# Designing a minibinder against biotin synthase

The target is the radical SAM core domain of biotin synthase from *Methylobacterium nodulans*.

Target sequence: ADIQRASLLSIKTGGCPEDCAYCPQSAHHKEAGIGRQRLMPVEAVLREAEAAKAAGATRFCMGAAWRQPKDGPEFDAVLAMVRGVRGLGMEACVTLGMLTPSQAERLAEAGLTAYNHNLDTGPDFYGDIISTRTYADRLNTLQAVRDAGIGVCCGGIIGMGEGVADRAAMLQVLANHAPHPESVPINALVAVAGTPLAERPPVDPLDLVRMCATARIVMPKARVRLSAGR

Starting binder sequence: DNYTLKERVIVYYDDDNPLLLTEREAKEFIEFILLVFGVSDEEIDELLSGRRKSTYAKLGPGNYYLLVVPKVVDGIDSYVLDIYKEN

Here is the predicted structure of the unmutated complex.
């Protein structure tokens, strides 16, 4: 049986128009010190995928700091990246922000294996950390991805000021989807200087264990993952 | 009736052993799971105090029967949550 090893490449950094309180990629949190990098050329991305495969990775993940990709040359380049990664015999995974149904369908046609699109938190707390898009916007993207037959990786972050009820509500939202996400990454906030959450205290490890264990219990087929924050 | 056991959750505790959860922490662990199933705070208190042994819950398309029992497992005090799903 194959062991899934994932590699992550940031294909575009900085300048994201979203105001997510935890995120150094946001144009709204310029004090975070994250440099801007234009979208990498397709051939450079594929060289990184080849290197990742040689190092034993079976899935290659590509993230871009976008609110939503625009149709056009940059999205076409991402489709070419996905096709190229699949041509290397690797699973392809992306996170590109919000997607239209048409964009999700084109990613599926390119062979995309999975889409990462977190909810971040529960619906009642969400507006306290993000004001540039709604919870419904995130749910709409997840629906477009599911309708296109692409696997979903969807989770969130704890320690941002949310209560226990908000954490439970996030898991309820995920568990109420049919089918459940294929992967549920759960992160503890790492406070980053220059963001609005820079002074948040460290998350109690028991809270993280409880969150992950509960996610595993209510979504038994999902891969629940602890992601180290950076 | 037509419910099948899908998951048994055993939460060990020992207030005197720093390598184990306290009883309060074990109750909080069970409480969080019950919150995700949509069980009310009042009913959770009844379940954890022993005034109620079980409840029904709905989560997604599934209907569940949830049973909470304090008992000794492998010589260690525990709370056991059994999760049954309607067939």
């Amino acid at each position: 049986a194959d062991i899934q090893r994932a590699s992550l490449l940031s294909i575009k950094t900085g300048g994201c128009p979203e105001d997510c309180a935890y995120c150094p990629q946001s144009a709204h949190h310029k004090e975070a010190g994250i440099g801007r990098q234009r979208l990498m050329p397709v051939e450079a991305v594929l060289r990184e995928a080849e290197a990742a495969k040689a190092a034993g990775a079976t899935r290659f993940c590509m993230g871009a700091a976008w609110r939503q990709p625009k149709d056009g040359p940059e999205f076409d380049a991402v489709l070419a990246m996905v096709r190229g990664v699949r041509g290397l015999g690797m699973e392809a995974c992306v996170t590109l922000g919000m997607l239209t149904p048409s964009q999700a369908e084109r990613l599926a046609e390119a062979g995309l294996t999975a889409y990462n699109h977190n909810l971040d938190t529960g619906p009642d707390f969400y507006g306290d950390i993000i004001s540039t898009r709604t919870y419904a916007d995130r749910l709409n993207t997840l629906q477009a991805v599911r309708d296109a037959g692409i696997g979903v990786c969807c989770g969130g972050i704890i320690g941002m000021g949310e209560g226990v009820a908000d954490r439970a509500a996030m898991l309820q939202v995920l568990a109420n989807h049919a089918p459940h996400p294929e992967s549920v990454p759960i992160n503890a906030l790492v406070a980053v200087a220059g963001t609005p959450l820079a002074e948040r205290p460290p998350v109690d490890p028991l809270d993280l264990v409880r969150m992950c264990a509960t996610a595993r219990i209510v979504m038994p087929k999902a891969r629940v993952r602890l992601s180290a924050g950076r | 009736d037509n419910y099948t056991l899908k998951e048994r959750v055993i939460v060990y505790y020992d207030d005197d052993n720093p390598l184990l959860l306290t009883e309060r922490e074990a109750k909080e662990f069970i409480e969080f799971i019950l919150l995700v199933f949509g069980v009310s705070d009042e009913e959770i208190d009844e379940l954890l105090s022993g005034r109620r042994k079980s409840t029904y819950a709905k989560l997604g398309p599934g209907n569940y029967y949830l049973l909470v029992v304090p008992k000794v497992v492998d010589g260690i005090d525990s709370y056991v949550l059994d999760i049954y799903k309607e067939n």

All structures and binding outcomes here are computed predictions, not measurements.

## Variant 1

What happens with leucine in place of Phe32, methionine in place of Val36 and tyrosine in place of Phe37, all in the binder's first helix?

Binding is predicted to weaken sharply, so the starting design remains the template, the best design so far. There, Phe32 rests against target Val164, Arg167, Ala168, Leu171, Arg210, Met211 and Thr214, while Val36 and Phe37 touch target Val218. The variant has no reliable placement, and no single change can be blamed.

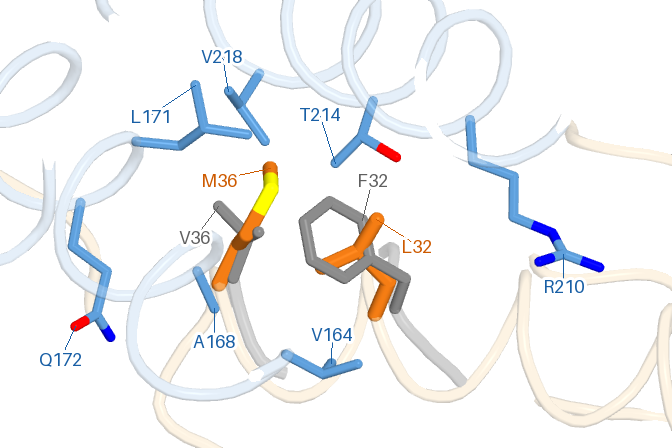
Leu32 and Met36 near target Val164, Leu171 and Thr214, with old side chains gray, new ones orange and target residues blue. Throughout, dashed lines are the polar contacts of just the one model drawn; the text follows the consensus of the predictions, so the two can differ.

## Variant 2

How does the binder fare with isoleucine in place of loop residue Leu21, threonine in place of Val36 and leucine in place of Phe37?

The predicted effect is neutral, and the template stays. Ile21 now only grazes target Leu206. Thr36 loses target Ala168 and Val218 but keeps Leu171, Thr214 and a backbone hydrogen bond to Gln172, while Leu37 still meets Val218. Threonine's valine-like shape and leucine's nonpolar character may explain the tolerance.

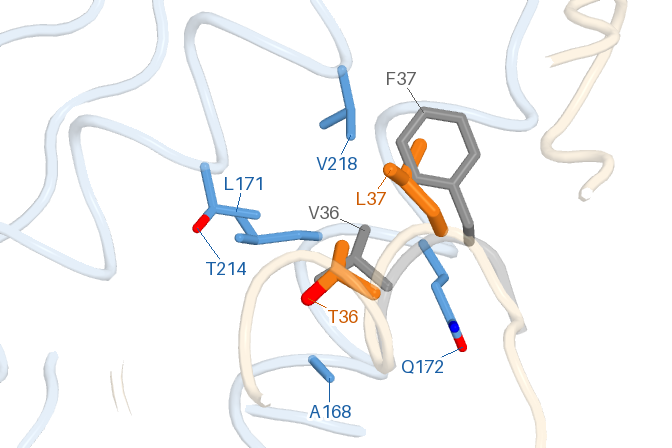
Thr36 and Leu37 with target Leu171, Gln172 and Val218.

## Variant 3

What follows from tyrosine in place of both Phe32 and Phe37, plus phenylalanine in place of Leu59 on the second strand?

The predicted effect is strongly negative. Leu59 lies against target Gln172, Ala175 and Val218 in the template, but the variant's position is uncertain. Added hydroxyls and a larger side chain may fit these largely nonpolar contacts poorly.

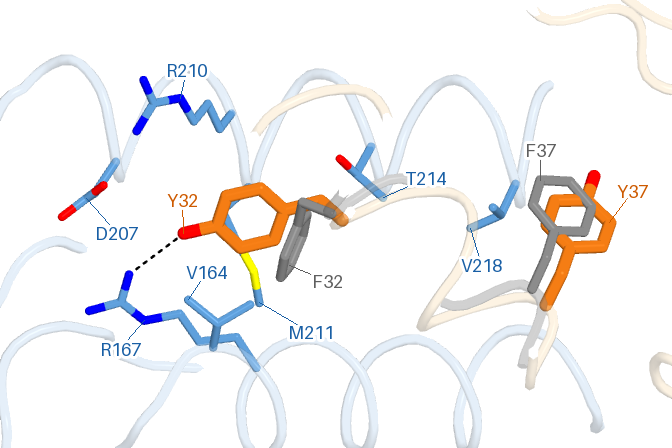
Tyr32 and Tyr37 with target Arg167, Met211 and Val218.

## Variant 4

What about valine in place of Thr4, methionine in place of Phe32 and serine in place of Gly62?

This combination is predicted to weaken binding greatly, leaving no dependable model of the complex. Only Phe32 steadily touches the target in the template, but the changes at 4 and 62, on the first and third strands, could affect the binder's fold. The cause is unresolved.

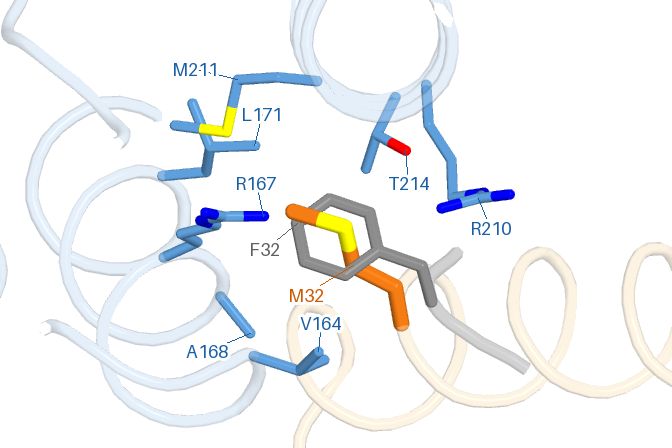
Met32 replacing phenylalanine near target Val164, Arg167 and Met211.

## Variant 5

How does the first helix take tyrosine in place of Phe29, valine in place of Ile33 and alanine in place of Val36?

Predicted binding weakens greatly. Phe29 reaches target Leu206, Val209, Arg210 and Ala213, whereas Tyr29 keeps only Arg210. Val33 retains target Thr214 and Ile217, but Ala36 merely brushes valine's former partners. Despite new contacts elsewhere, thinner packing along the helix is a plausible cause.

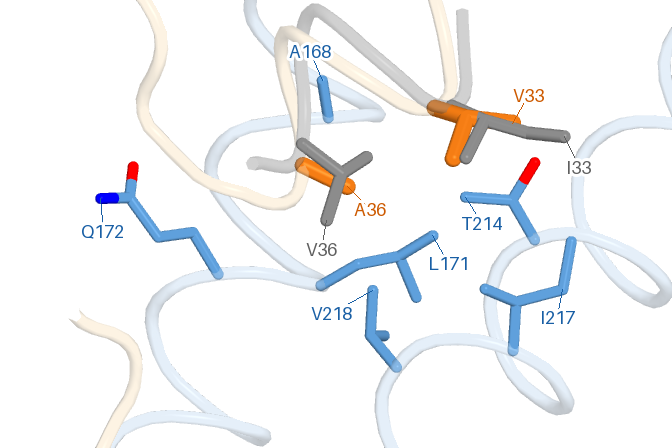
Val33 and Ala36 with target Leu171, Thr214 and Ile217.

## Variant 6

What comes of lysine in place of Glu7 on the first strand, glutamate in place of Leu35 and aspartate in place of Phe37?

A large negative effect is predicted, with no trustworthy pose. In the template, Glu7 touches target Ile217, and Leu35 makes a backbone hydrogen bond to target Gln172. Burying charge costs favorable interactions with water, so acids at 35 and 37 may suit this surface badly.

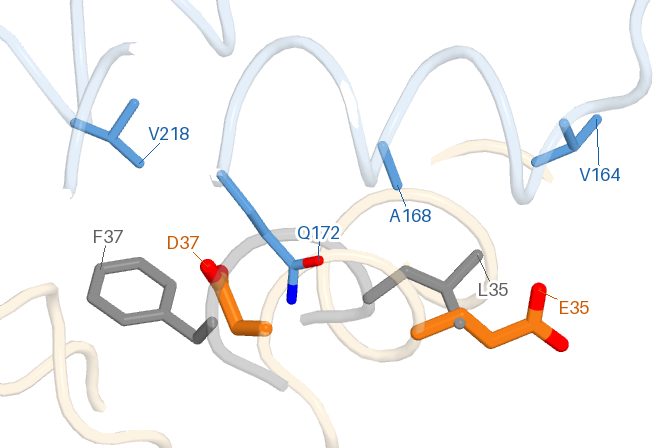
Glu35 and Asp37, laid onto the earlier design's pose, near target Ala168 and Val218.

## Variant 7

What is the effect of tryptophan in place of Glu7, serine in place of Val36 and histidine in place of Leu59?

Binding is predicted to weaken markedly, and the binder cannot be placed with confidence. Val36 and Leu59 both cover target Val218 in the template. More polar replacements may cover it poorly, though the bulky tryptophan could also contribute.

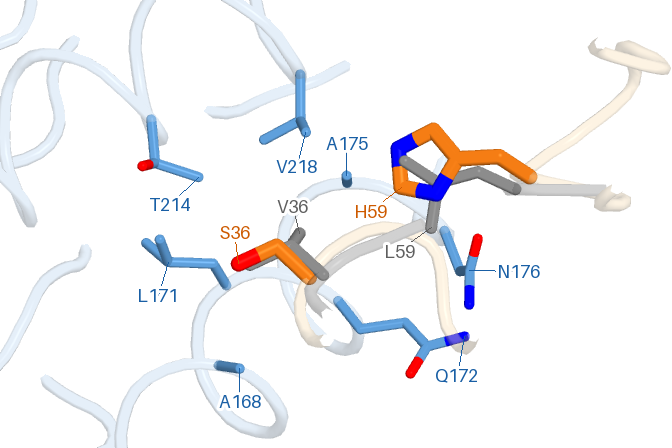
Ser36 and His59 with target Gln172, Ala175 and Val218.

## Variant 8

What results from isoleucine in place of Val9 on the first strand and methionine in place of both Phe32 and Leu59?

The predicted effect is heavily negative. Val9 touches target Ile217 in the template, but no reliable arrangement emerges for the variant. All three changes preserve nonpolar character, so that property alone appears insufficient.

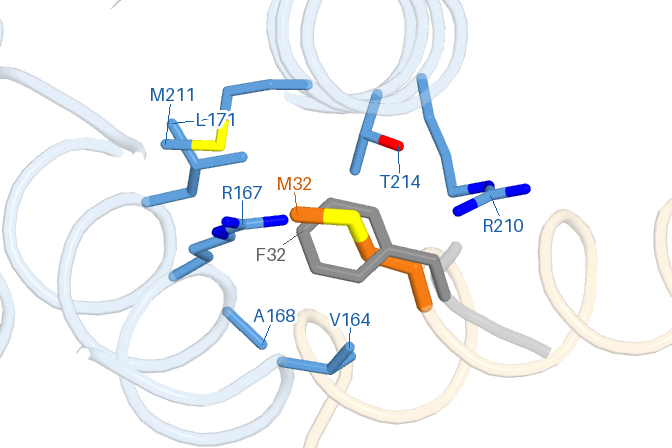
Met32 replacing phenylalanine beside target Ala168, Leu171 and Thr214.

## Variant 9

How does the binder respond to leucine in place of Phe32, phenylalanine in place of Leu35 and arginine in place of Ile83 on the fourth strand?

Much weaker binding is predicted, without a credible pose. Ile83 only skims target Ile217 in the template. Leu32 also appears in variant 1, which suggests a poor fit, but it is never tested alone.

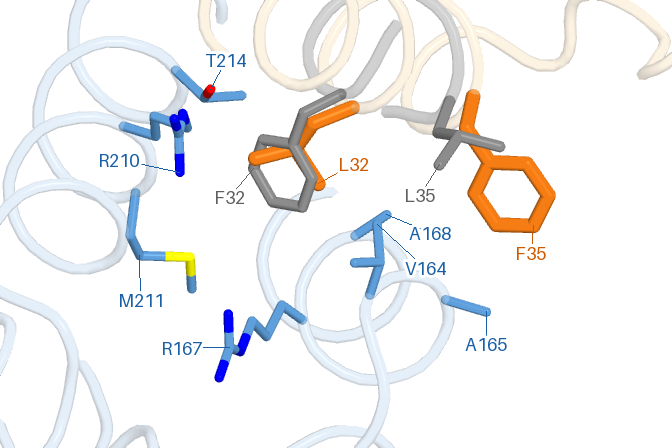
Leu32 and Phe35 with target Val164, Ala168 and Met211.

## Variant 10

What happens with arginine in place of Lys6 on the first strand, threonine in place of loop residue Pro61 and lysine in place of Tyr65 on the third strand?

These changes are predicted to strengthen binding, and the variant becomes the template. None of the positions steadily touches the target before or after, so contacts do not explain the gain.

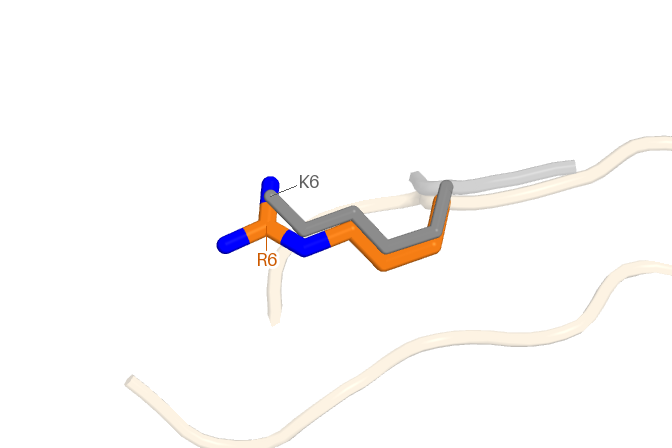
Arg6 replacing lysine, with no target residue close enough to be drawn.

## Variant 11

What does methionine in place of Phe29 do alone?

Predicted binding is essentially unchanged, and the change is not kept. Met29 retains target Arg210 but loses Leu206 and Ala213. Meanwhile, binder Glu28 gains a salt bridge to Arg210 and binder Leu35 reaches target Val164, perhaps offsetting the loss.

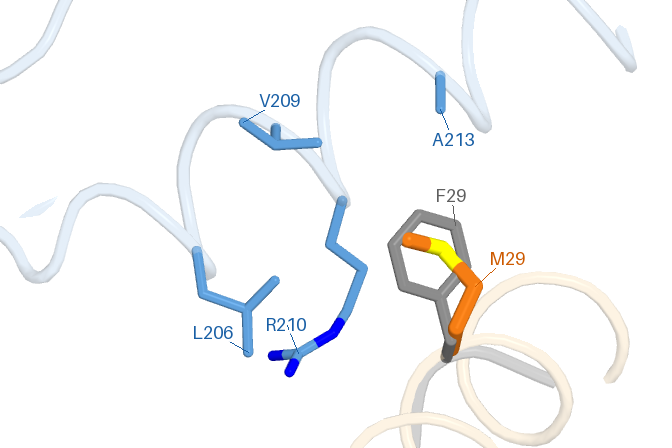
Met29 with target Leu206, Arg210 and Ala213.

## Variant 12

What about methionine in place of Glu25 in the first helix, histidine in place of Ile33 and serine in place of Leu59?

The predicted effect is sharply negative, and the binder's placement becomes uncertain. In the template, Glu25 touches target Leu206, and Ile33 packs against target Thr214 and Ile217. Polar residues at 33 and 59 may undermine nonpolar packing, although neither is isolated.

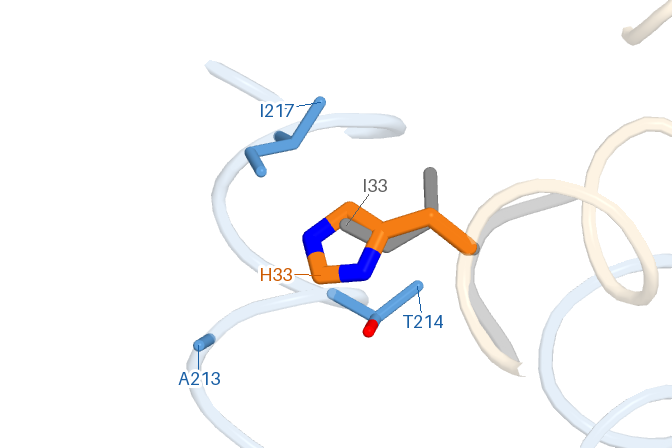
His33 with target Ala213, Thr214 and Ile217.

## Variant 13

What follows from serine in place of Thr4, tryptophan in place of Glu25 and methionine in place of Phe32?

The predicted effect is positive, making this the new template. Ser4, like threonine, has no steady target contact. Trp25 keeps target Leu206 and adds packing and a backbone hydrogen bond with Arg210. Met32 keeps phenylalanine's partners except Leu171.

Elsewhere, binder Glu28 forms a salt bridge to Arg210, Phe29 trades target Leu206 for Thr214 and Ile217, and Val36 and Leu59 lose a little packing. Tryptophan's broad ring may help, but the credit cannot be divided. Given variants 4 and 8, methionine's fit at 32 seems to depend on context.

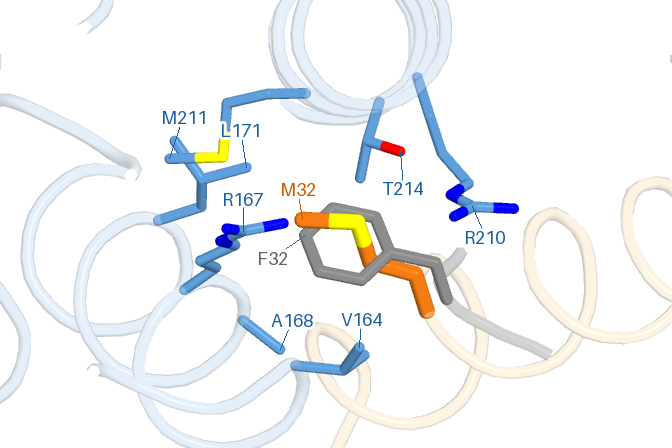
Met32 replacing phenylalanine among target Val164, Arg210 and Thr214.

## Variant 14

How does lysine in place of Val9 fare?

It is predicted to strengthen binding and joins the template. Both side chains touch target Ile217, so the contacts leave the gain unexplained. Lysine's carbon chain may preserve packing while its charged tip reaches water.

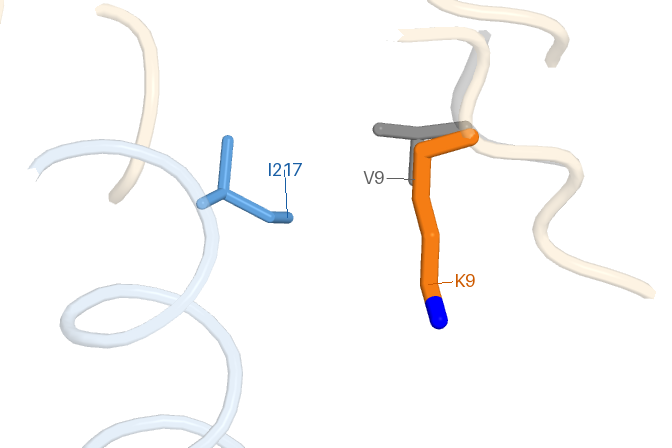
Lys9 beside target Ile217.

## Variant 15

What does glutamate in place of Leu35 do alone?

Binding is predicted to weaken drastically, with no convincing pose, and the template stays. Leu35 now rests against target Ala168, whose methyl group offers a charge no partner. That mismatch may also contribute to variant 6's result.

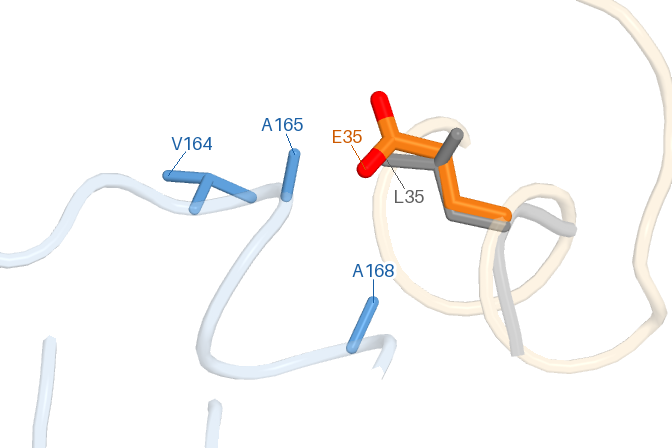
Glu35 near target Val164, Ala165 and Ala168.

## Variant 16

What comes of tryptophan in place of Leu21?

The predicted effect is negligible, so leucine stays. Either residue packs against target Leu206. Binder Trp25 gains a hydrogen bond to that residue's backbone, but neither this nor the extra bulk brings an evident benefit.

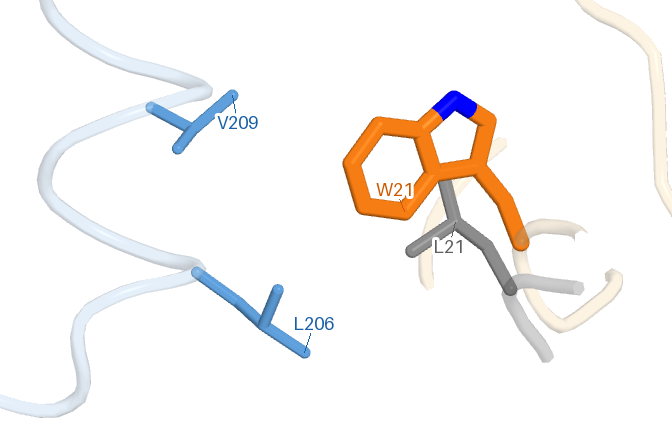
Trp21 with target Leu206 and Val209.

## The resulting design

Variant 14 is the best overall and is predicted to bind far more strongly than the start, with a confidently modelled interface. It carries Ser4, Arg6, Lys9, Trp25, Met32, Thr61 and Lys65.

Final binder sequence: DNYSLRERKIVYYDDDNPLLLTERWAKEFIEMILLVFGVSDEEIDELLSGRRKSTYAKLGTGNYKLLVVPKVVDGIDSYVLDIYKEN

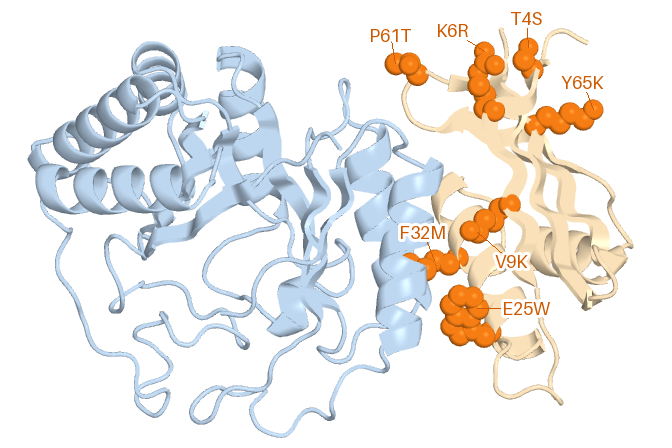
The whole final complex, with the target pale blue, the binder pale orange and side chains that differ from the start as orange spheres.

## What this target wants

The predictions favor a largely nonpolar binder helix laid across the target's helices. Methionine or phenylalanine at 32, depending on context, covers target Val164, Met211 and Thr214. Phe29 and Ile33 meet target Thr214 and Ile217, Leu35 covers Ala168, and Val36, Phe37 and Leu59 gather around Val218. Methionine at 29 is tolerated, as are threonine at 36 and leucine at 37 together.

Around this core, the favored design sets Leu21 and Trp25 against target Leu206, Trp25 and Glu28 against Arg210, and Lys9 against Ile217. Backbone hydrogen bonds link binder Val36 and Gly60 to target Gln172 and Asn176, respectively.

The clearest thing to avoid is glutamate at 35. Combined changes also caution, less firmly, against leucine or tyrosine at 32, polar residues at 33 or 37, very small side chains at 36 and replacing Leu59.